Biochemist: The target is the Fic-like C-terminal domain-containing protein from Gammaproteobacteria (Fic stands for filamentation induced by cAMP), possibly just one domain of it: MIHLPVHPKAQEIISDPVSDPVTNLLYLLEQEDLGTAQLMKALNISHRSYFRKAYLQVGLDLGLIVMTLPDKPNSRNQKYHLTSKGKQLLQQVKER

The starting nanobody, numbered sequentially like the target, is: QVQLVESGGGLVQAGGSLRLSCAASGRTSGIYGQGWFRQAPGKERDIVAAIYYSLGLDYYADSVKGRFTISRDNAKNTVYLQMNSLKPEDTAVYYCNALTYDPGTGDHYASWGQGTQVTVSS

Structure prediction before any mutation:
Amino acid sequence: MIHLPVHPKAQEIISDPVSDPVTNLLYLLEQEDLGTAQLMKALNISHRSYFRKAYLQVGLDLGLIVMTLPDKPNSRNQKYHLTSKGKQLLQQVKER
Amino acid sequence: QVQLVESGGGLVQAGGSLRLSCAASGRTSGIYGQGWFRQAPGKERDIVAAIYYSLGLDYYADSVKGRFTISRDNAKNTVYLQMNSLKPEDTAVYYCNALTYDPGTGDHYASWGQGTQVTVSS
Repeated sequence: MIHLPVHPKAQEIISDPVSDPVTNLLYLLEQEDLGTAQLMKALNISHRSYFRKAYLQVGLDLGLIVMTLPDKPNSRNQKYHLTSKGKQLLQQVKER
Repeated sequence: QVQLVESGGGLVQAGGSLRLSCAASGRTSGIYGQGWFRQAPGKERDIVAAIYYSLGLDYYADSVKGRFTISRDNAKNTVYLQMNSLKPEDTAVYYCNALTYDPGTGDHYASWGQGTQVTVSS
């Protein structure tokens, strides 16, 4: 039985889905609704503006997450909730 | 670390097209996302488009949907942004970016290019 590995450069680009923060964001929210500070701490991400733009805004725009307090978008009590679409995407990632 | 070099910026008439390139070199292992941000004068750097490899999806900001396409050439280790139907509002410095996981430290970080100017004249 011969196993040929994926080309080294292609393999270097592909990250482990369970270990990356985008997938882990969805895993965390599958368990409970969490706020920005809680998510950043759990994901070991320190740059708040970048996290908001690259993670939260993207998740909101794609319909993967929603705000629990949509009428108060800047509230310090704001949390995020994983949508049905987000759960479906996460299930597809788990089955890979 | 990872070095990112943008190219393809310039001056173009409204309605025109440009293709930006972002060549990655150095330690490219652990990259789980790549994308483009832009910064207009007096504004914050905002996301334009991204590929999230682990999720198998592409993202586009609403302002560019249908006009911009992000793509990747694995053989060249290069990400592209095809920009069609350009508007004066698209004028900005465009930065490519890579999201990297370091399994040795457990840290996640972003790497940035130096930026390329895109100017769209009316």

Structural biologist: Every structure and effect here comes from a computer prediction, not a measurement.

Biochemist: Will I31S, in CDR1, let the binder engage the target more strongly?

Structural biologist: No, less strongly, the prediction says. Binder I31 only grazes target I14, yet with serine the model cannot place the binder confidently. So slight a contact hardly explains that; perhaps isoleucine helps shape the loop.

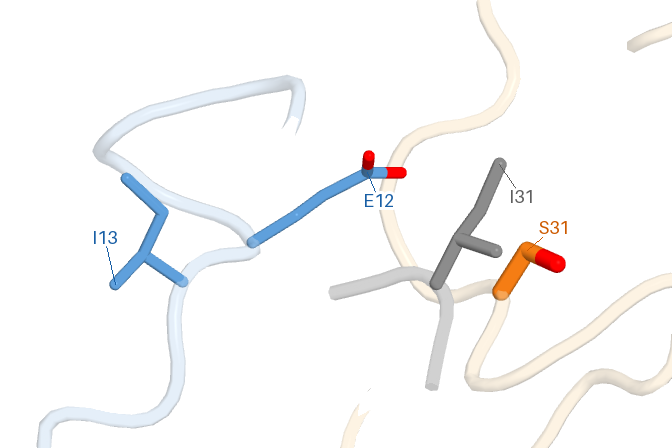
I31S near target E12 and I13, with the old side chain gray, the new one orange and target residues blue. The close-ups each come from a single predicted structure, whose polar contacts are dashed; the text goes by what most predictions agree on, which may be fewer bonds.

Biochemist: Would you expect T28I+Q34T+D102E+A110D to loosen this binder's hold?

Structural biologist: Yes, the predicted hold loosens, and no reliable pose emerges. Of the original residues, only A110 in CDR3 has a steady contact, against target Y50. A charge beside that ring could be costly, but the substitutions come together, so none can be singled out.

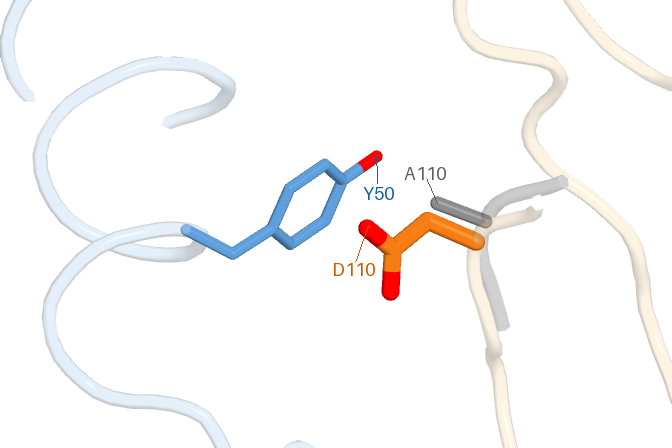
A110D beside target Y50.

Biochemist: Would the T100S variant bind less well than the working design?

Structural biologist: No, it is predicted to bind about as well. Neither threonine nor serine at this CDR3 position touches the target steadily, so the methyl group seems dispensable. We keep the starting sequence.

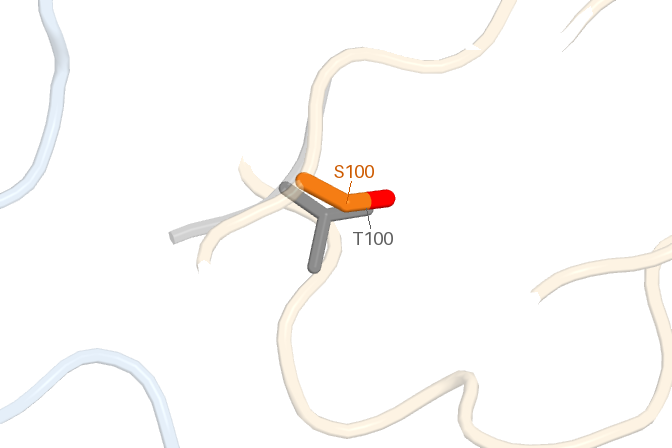
T100S, with no target residue close enough to draw.

Biochemist: Will L55Q, in CDR2, strengthen the engagement?

Structural biologist: No, predicted binding is far weaker. Binder L55 nestles against target V22, T23 and L89, a largely nonpolar patch, and with glutamine the pose becomes uncertain. Its amide probably gives up water there without finding good partners.

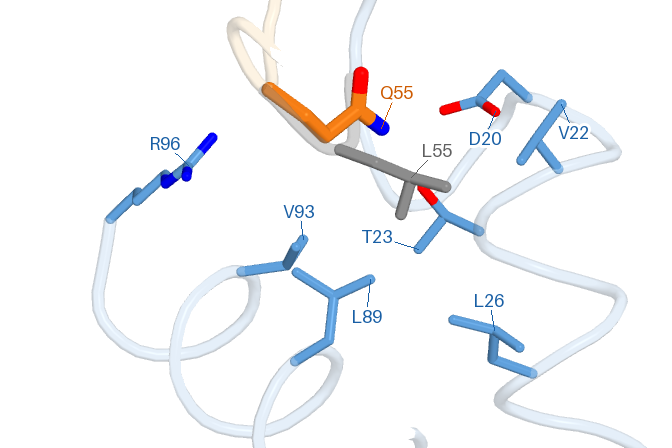
L55Q laid onto the earlier design's pose, among target D20, V22, T23, L26, L89, V93 and R96.

Biochemist: Would you expect L55Y to loosen the hold?

Structural biologist: Yes, greatly, in the model, which again finds no trustworthy placement. Tyrosine offers plenty of nonpolar surface, but its rigid ring and hydroxyl may not fit where leucine meets target V22 and L89. Shape seems to matter too.

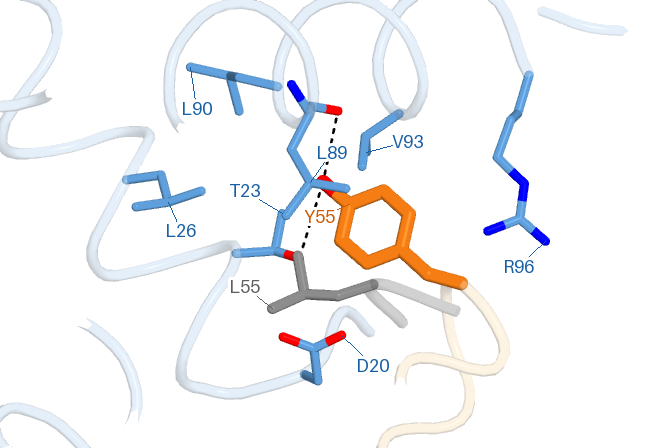
L55Y among target D20, T23, L26, L89, V93 and R96.

Biochemist: Would S29Y bind less well than the working design?

Structural biologist: No, about as well, by prediction. Binder S29 in CDR1 has no steady partner, and tyrosine merely brushes target E12. Elsewhere, the backbone of binder G106 loses its hydrogen bond to target N44. Serine stays.

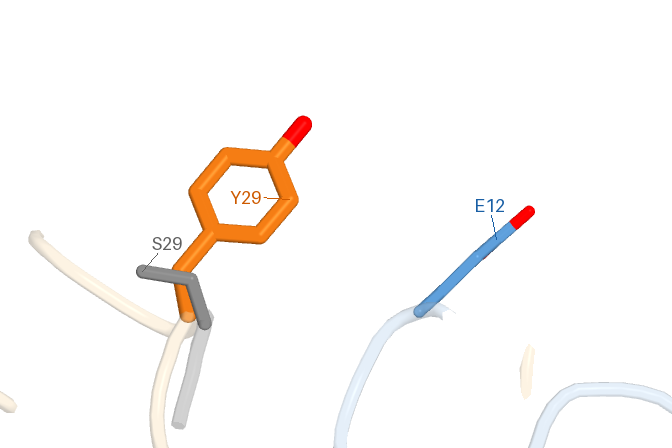
S29Y near target E12.

Biochemist: Will L55D let the binder engage more strongly?

Structural biologist: No, far less strongly in the prediction, with no dependable pose. Aspartate is shorter than leucine and would bring a charge to target V22 and L89. Together, the replacements suggest that this patch favors a leucine-sized aliphatic side chain.

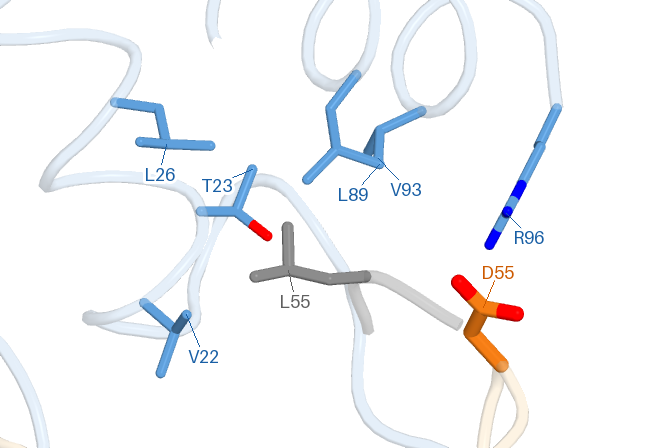
L55D laid onto the earlier design's pose, among target V22, T23, L26, L89, V93 and R96.

Biochemist: Would you expect L99M, in CDR3, to loosen the hold?

Structural biologist: No, it tightens the predicted hold considerably, and this becomes the working design. Both side chains lie against target Y50, while binder framework residue E44 stops packing on target K53, so the contacts do not explain the gain. Unbranched, flexible methionine may settle against the ring more comfortably.

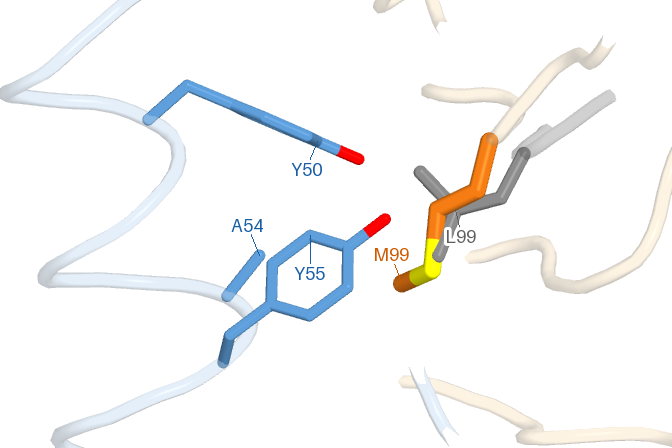
L99M beside target Y50, A54 and Y55.

Biochemist: Would the H108Y variant, also in CDR3, bind less well?

Structural biologist: No, it is predicted to bind better, so we carry it forward. Histidine hydrogen-bonds to the backbone of target S19 and L43 and rests on P21 and I45; tyrosine keeps only the S19 and P21 contacts. The pose shifts, bringing binder M99 against target V22 and Y55, and binder F37 against target K53. Hydrogen bonds from binder Y32 to target Y55 and binder S54 to target T23 disappear. The gain may come from the new packing.

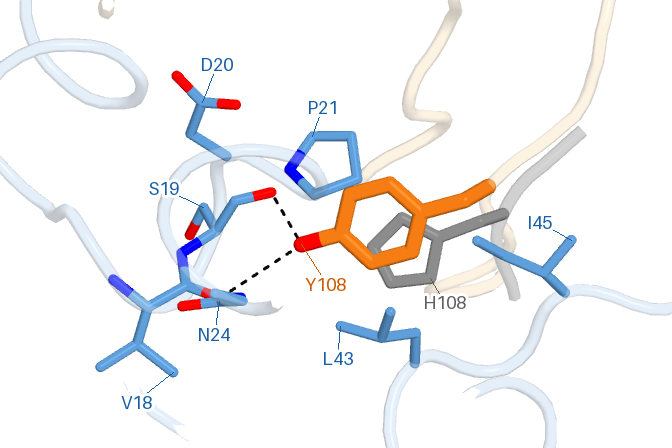
H108Y among target V18, S19, D20, P21, N24, L43 and I45.

Biochemist: Will Y32P, in CDR1, make the engagement stronger?

Structural biologist: No, the modelled strength is about the same. Tyrosine covers target S19, D20 and P21, whereas proline covers V18, S19 and D20. Binder Y52 and S54 gain packing along that stretch, but binder F37 and M99 lose the contacts they have just acquired. It looks like an even trade, and tyrosine stays.

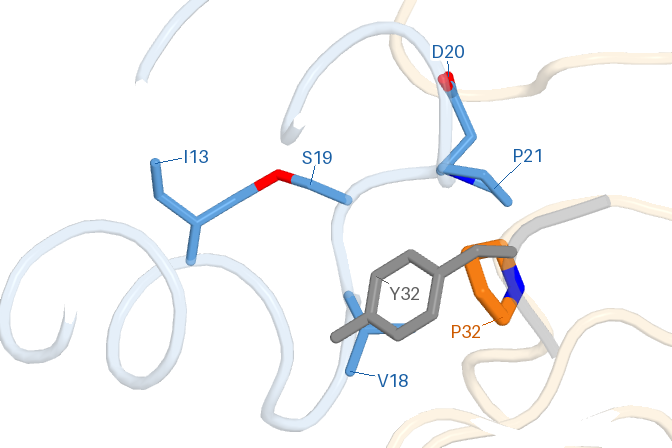
Y32P near target I13, V18, S19, D20 and P21.

Biochemist: Would you expect S29M+G30L+G56S+Y108H to loosen the hold?

Structural biologist: Yes, the computed hold loosens. Binder positions 29 and 30 still lack steady contacts, while S56 hydrogen-bonds to target R96, which glycine only skims. Binder 108 trades target S19 and P21 for I45. The pose moves, and binder M99 leaves target V22, although binder Y32 regains its bond to target Y55. Undoing H108Y may contribute, as may losing flexible glycines, but we cannot separate them.

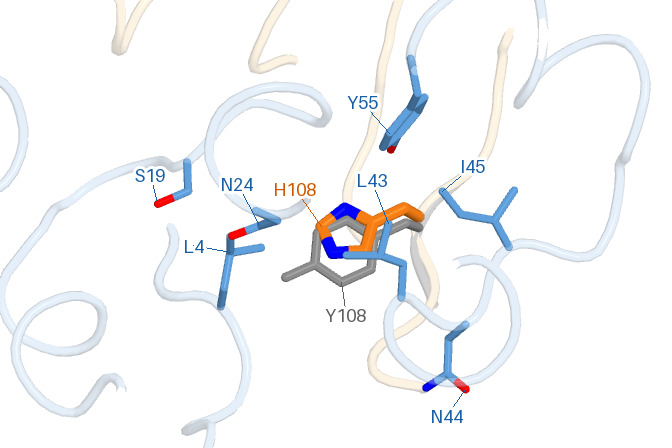
Y108H among target L4, S19, N24, L43, N44, I45 and Y55.

Biochemist: Would D107Q, in CDR3, bind less well than the working design?

Structural biologist: No, about as well, according to the model. Aspartate hydrogen-bonds to target N44, while glutamine only grazes N44 and S46. Binder F37 also leaves target K53, and binder M99 leaves target V22. The aspartate's bond seems to be worth little, though the working design stays as it is.

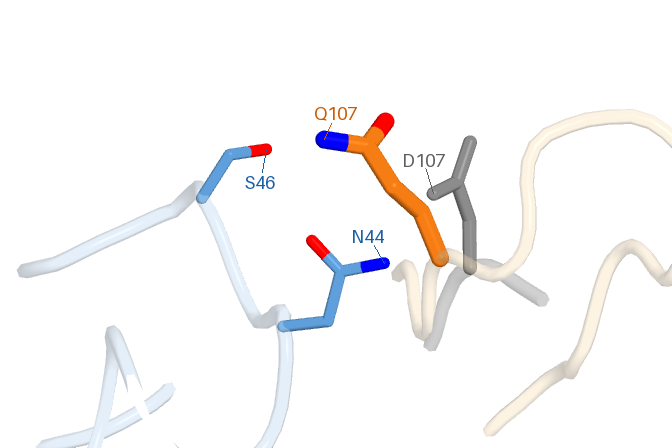
D107Q near target N44 and S46.

Biochemist: Will R27F+I31G+S54R+D107Y let the binder engage more strongly?

Structural biologist: No, less strongly, as predicted. Binder positions 27 and 31 have no steady contact before or after. In CDR2, R54 keeps serine's contacts with target D20 and R96 and adds a hydrogen bond to the V18 backbone. Binder Y107 packs on target N44 instead of bonding to it. Binder Y32 gains target P17, while binder F37 and M99 lose packing. No single cause stands out, and the added bond does not rescue the combination.

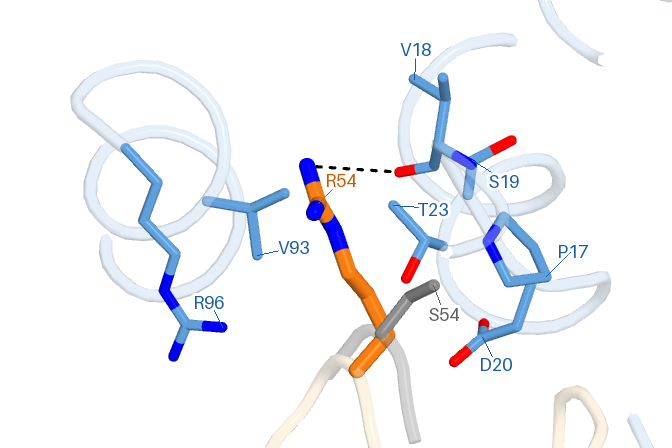
S54R among target P17, V18, S19, D20, T23, V93 and R96.

Biochemist: Would you expect Y53Q, in CDR2, to loosen the hold?

Structural biologist: Yes, it loosens in the prediction. The tyrosine has no steady contact, and glutamine barely reaches target D20 and R96. However, binder Y32 loses target P21 and binder M99 loses target V22, so the ring may help position the loops that do make contact.

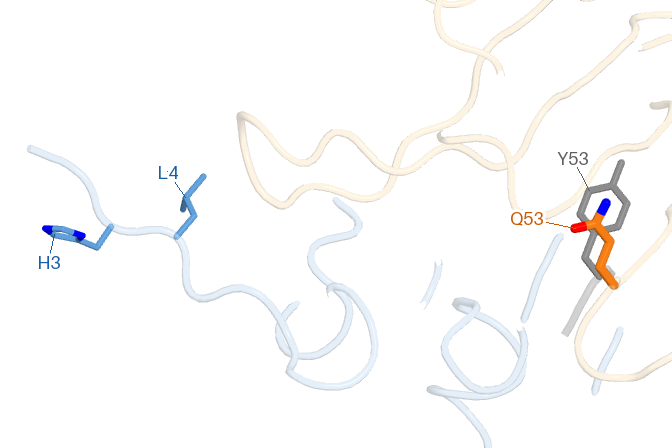
Y53Q with target H3 and L4.

Biochemist: Would the D58I variant bind less well?

Structural biologist: Yes, its predicted binding is weaker. Neither residue at this CDR2 position touches the target steadily. Binder L55 gains target T23, but binder Y32, F37 and M99 lose packing on target P21, K53 and V22, respectively. The effect looks indirect, perhaps because a branched, nonpolar residue alters the loop.

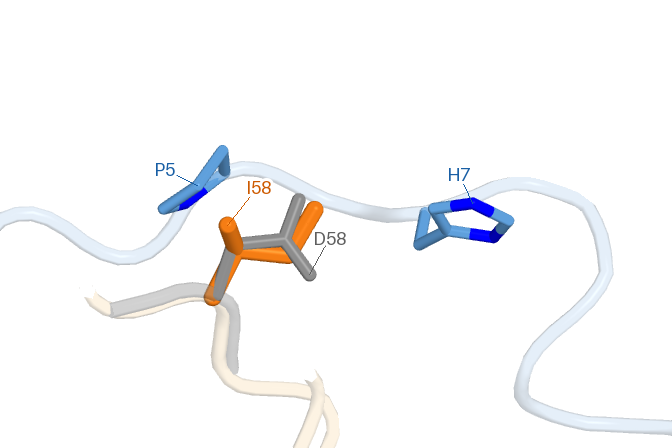
D58I with target P5 and H7, the old binder laid onto the new pose.

Biochemist: Will Y32P+Y101F+D107Q+Y108H let the binder engage more strongly?

Structural biologist: Yes, more strongly in the model, and this is the new working design. Binder P32 again covers target V18 to D20, with binder Y52 and S54 packing alongside. In CDR3, F101 meets target P17, where tyrosine has no steady contact, and Q107 packs on target N44 instead of bonding to it. Binder 108 exchanges target S19 and P21 for packing on L43 and I45 and a backbone-to-backbone hydrogen bond with N44. Binder N97 loses target Y50, and binder F37 loses target K53.

Y32P and D107Q are each neutral alone, and Y108H reverses an earlier gain. Y101F is never tested alone, so the credit goes to the combination.

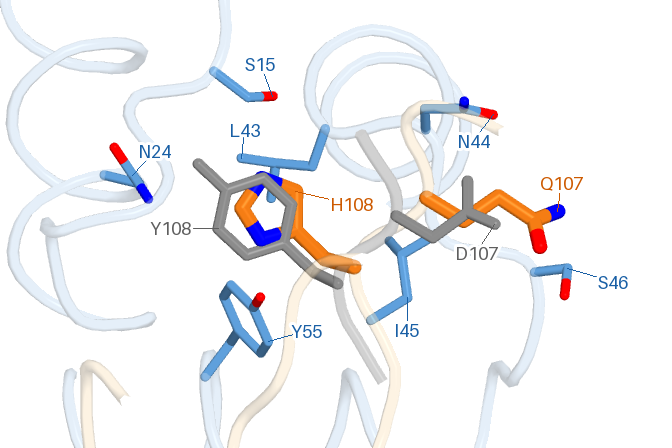
Y108H and D107Q among target S15, N24, L43, N44, I45, S46 and Y55.

Biochemist: Would you expect A110L to loosen the hold?

Structural biologist: Yes, the predicted hold loosens. Alanine touches target Y50, and leucine reaches H47 as well, but the pose shifts. Binder P32 and S54 leave target S19, and binder Y52 leaves target P21, despite new packing on target P21, K53 and A54 from other binder residues. The extra bulk may nudge the binder out of place.

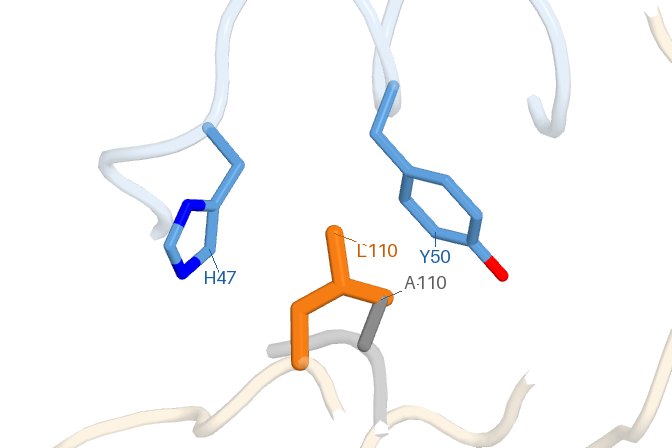
A110L beside target H47 and Y50.

Biochemist: Would A110I bind less well than the working design?

Structural biologist: Yes, less well, by prediction. Isoleucine also adds target H47 to alanine's contact with Y50, and binder N97 and M99 regain Y50. But binder T105 and H108 lose their backbone hydrogen bonds to target N44, and H108 leaves target L43. As with leucine, a larger side chain seems to gain local contact at the expense of the wider fit.

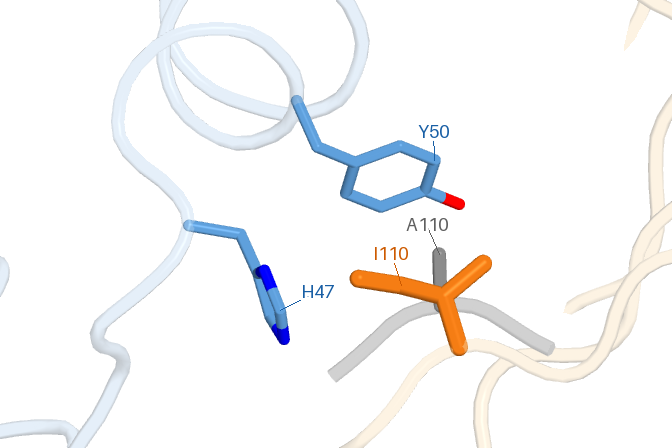
A110I beside target H47 and Y50.

Biochemist: Which design comes out best overall?

Structural biologist: The one carrying Y32P+L99M+Y101F+D107Q, with histidine back at 108. Its modelled interface is confident, and it is predicted to bind far better than the start: QVQLVESGGGLVQAGGSLRLSCAASGRTSGIPGQGWFRQAPGKERDIVAAIYYSLGLDYYADSVKGRFTISRDNAKNTVYLQMNSLKPEDTAVYYCNAMTFDPGTGQHYASWGQGTQVTVSS

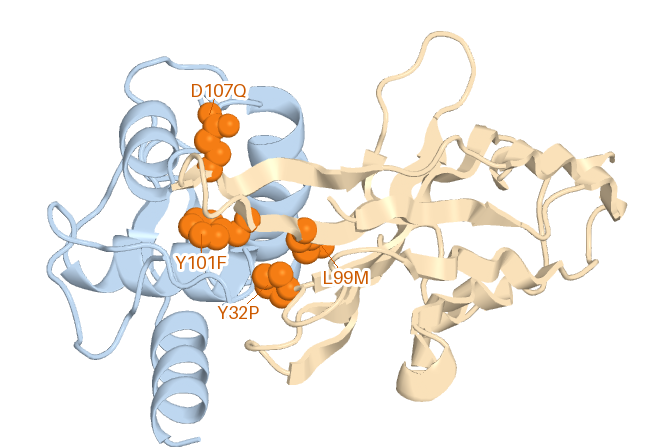
The whole final complex, with the target pale blue, the binder pale orange and side chains that differ from the start as orange spheres.

Biochemist: So what does this target want from a binder?

Structural biologist: The predictions favor leucine at binder 55, against target V22 and L89, flanked by aromatic Y52 and Y59 on target V58 and its surroundings. Binder S54 hydrogen-bonds to the target's V18 to D20 loop, which either proline or tyrosine at binder 32 can cover. Methionine at binder 99 gives the largest gain from a single substitution, and ends up against target P21.

Target Y50 is met by aromatic binder F37 and W112 and small A110. Acidic binder E44 and D46 pair with target K53, and E44 with R52 as well. The CDR3 backbone hydrogen-bonds to target N44, while binder F101 rests on target P17 and binder H108 on target L43 and I45, although the preferred ring at 108 appears to depend on the other substitutions.

The predictions argue against polar, charged or bulky aromatic residues at binder 55, and against larger side chains at 110. They also urge caution with binder I31, Y53 and D58, which hardly touch the target but whose replacement weakens modelled binding.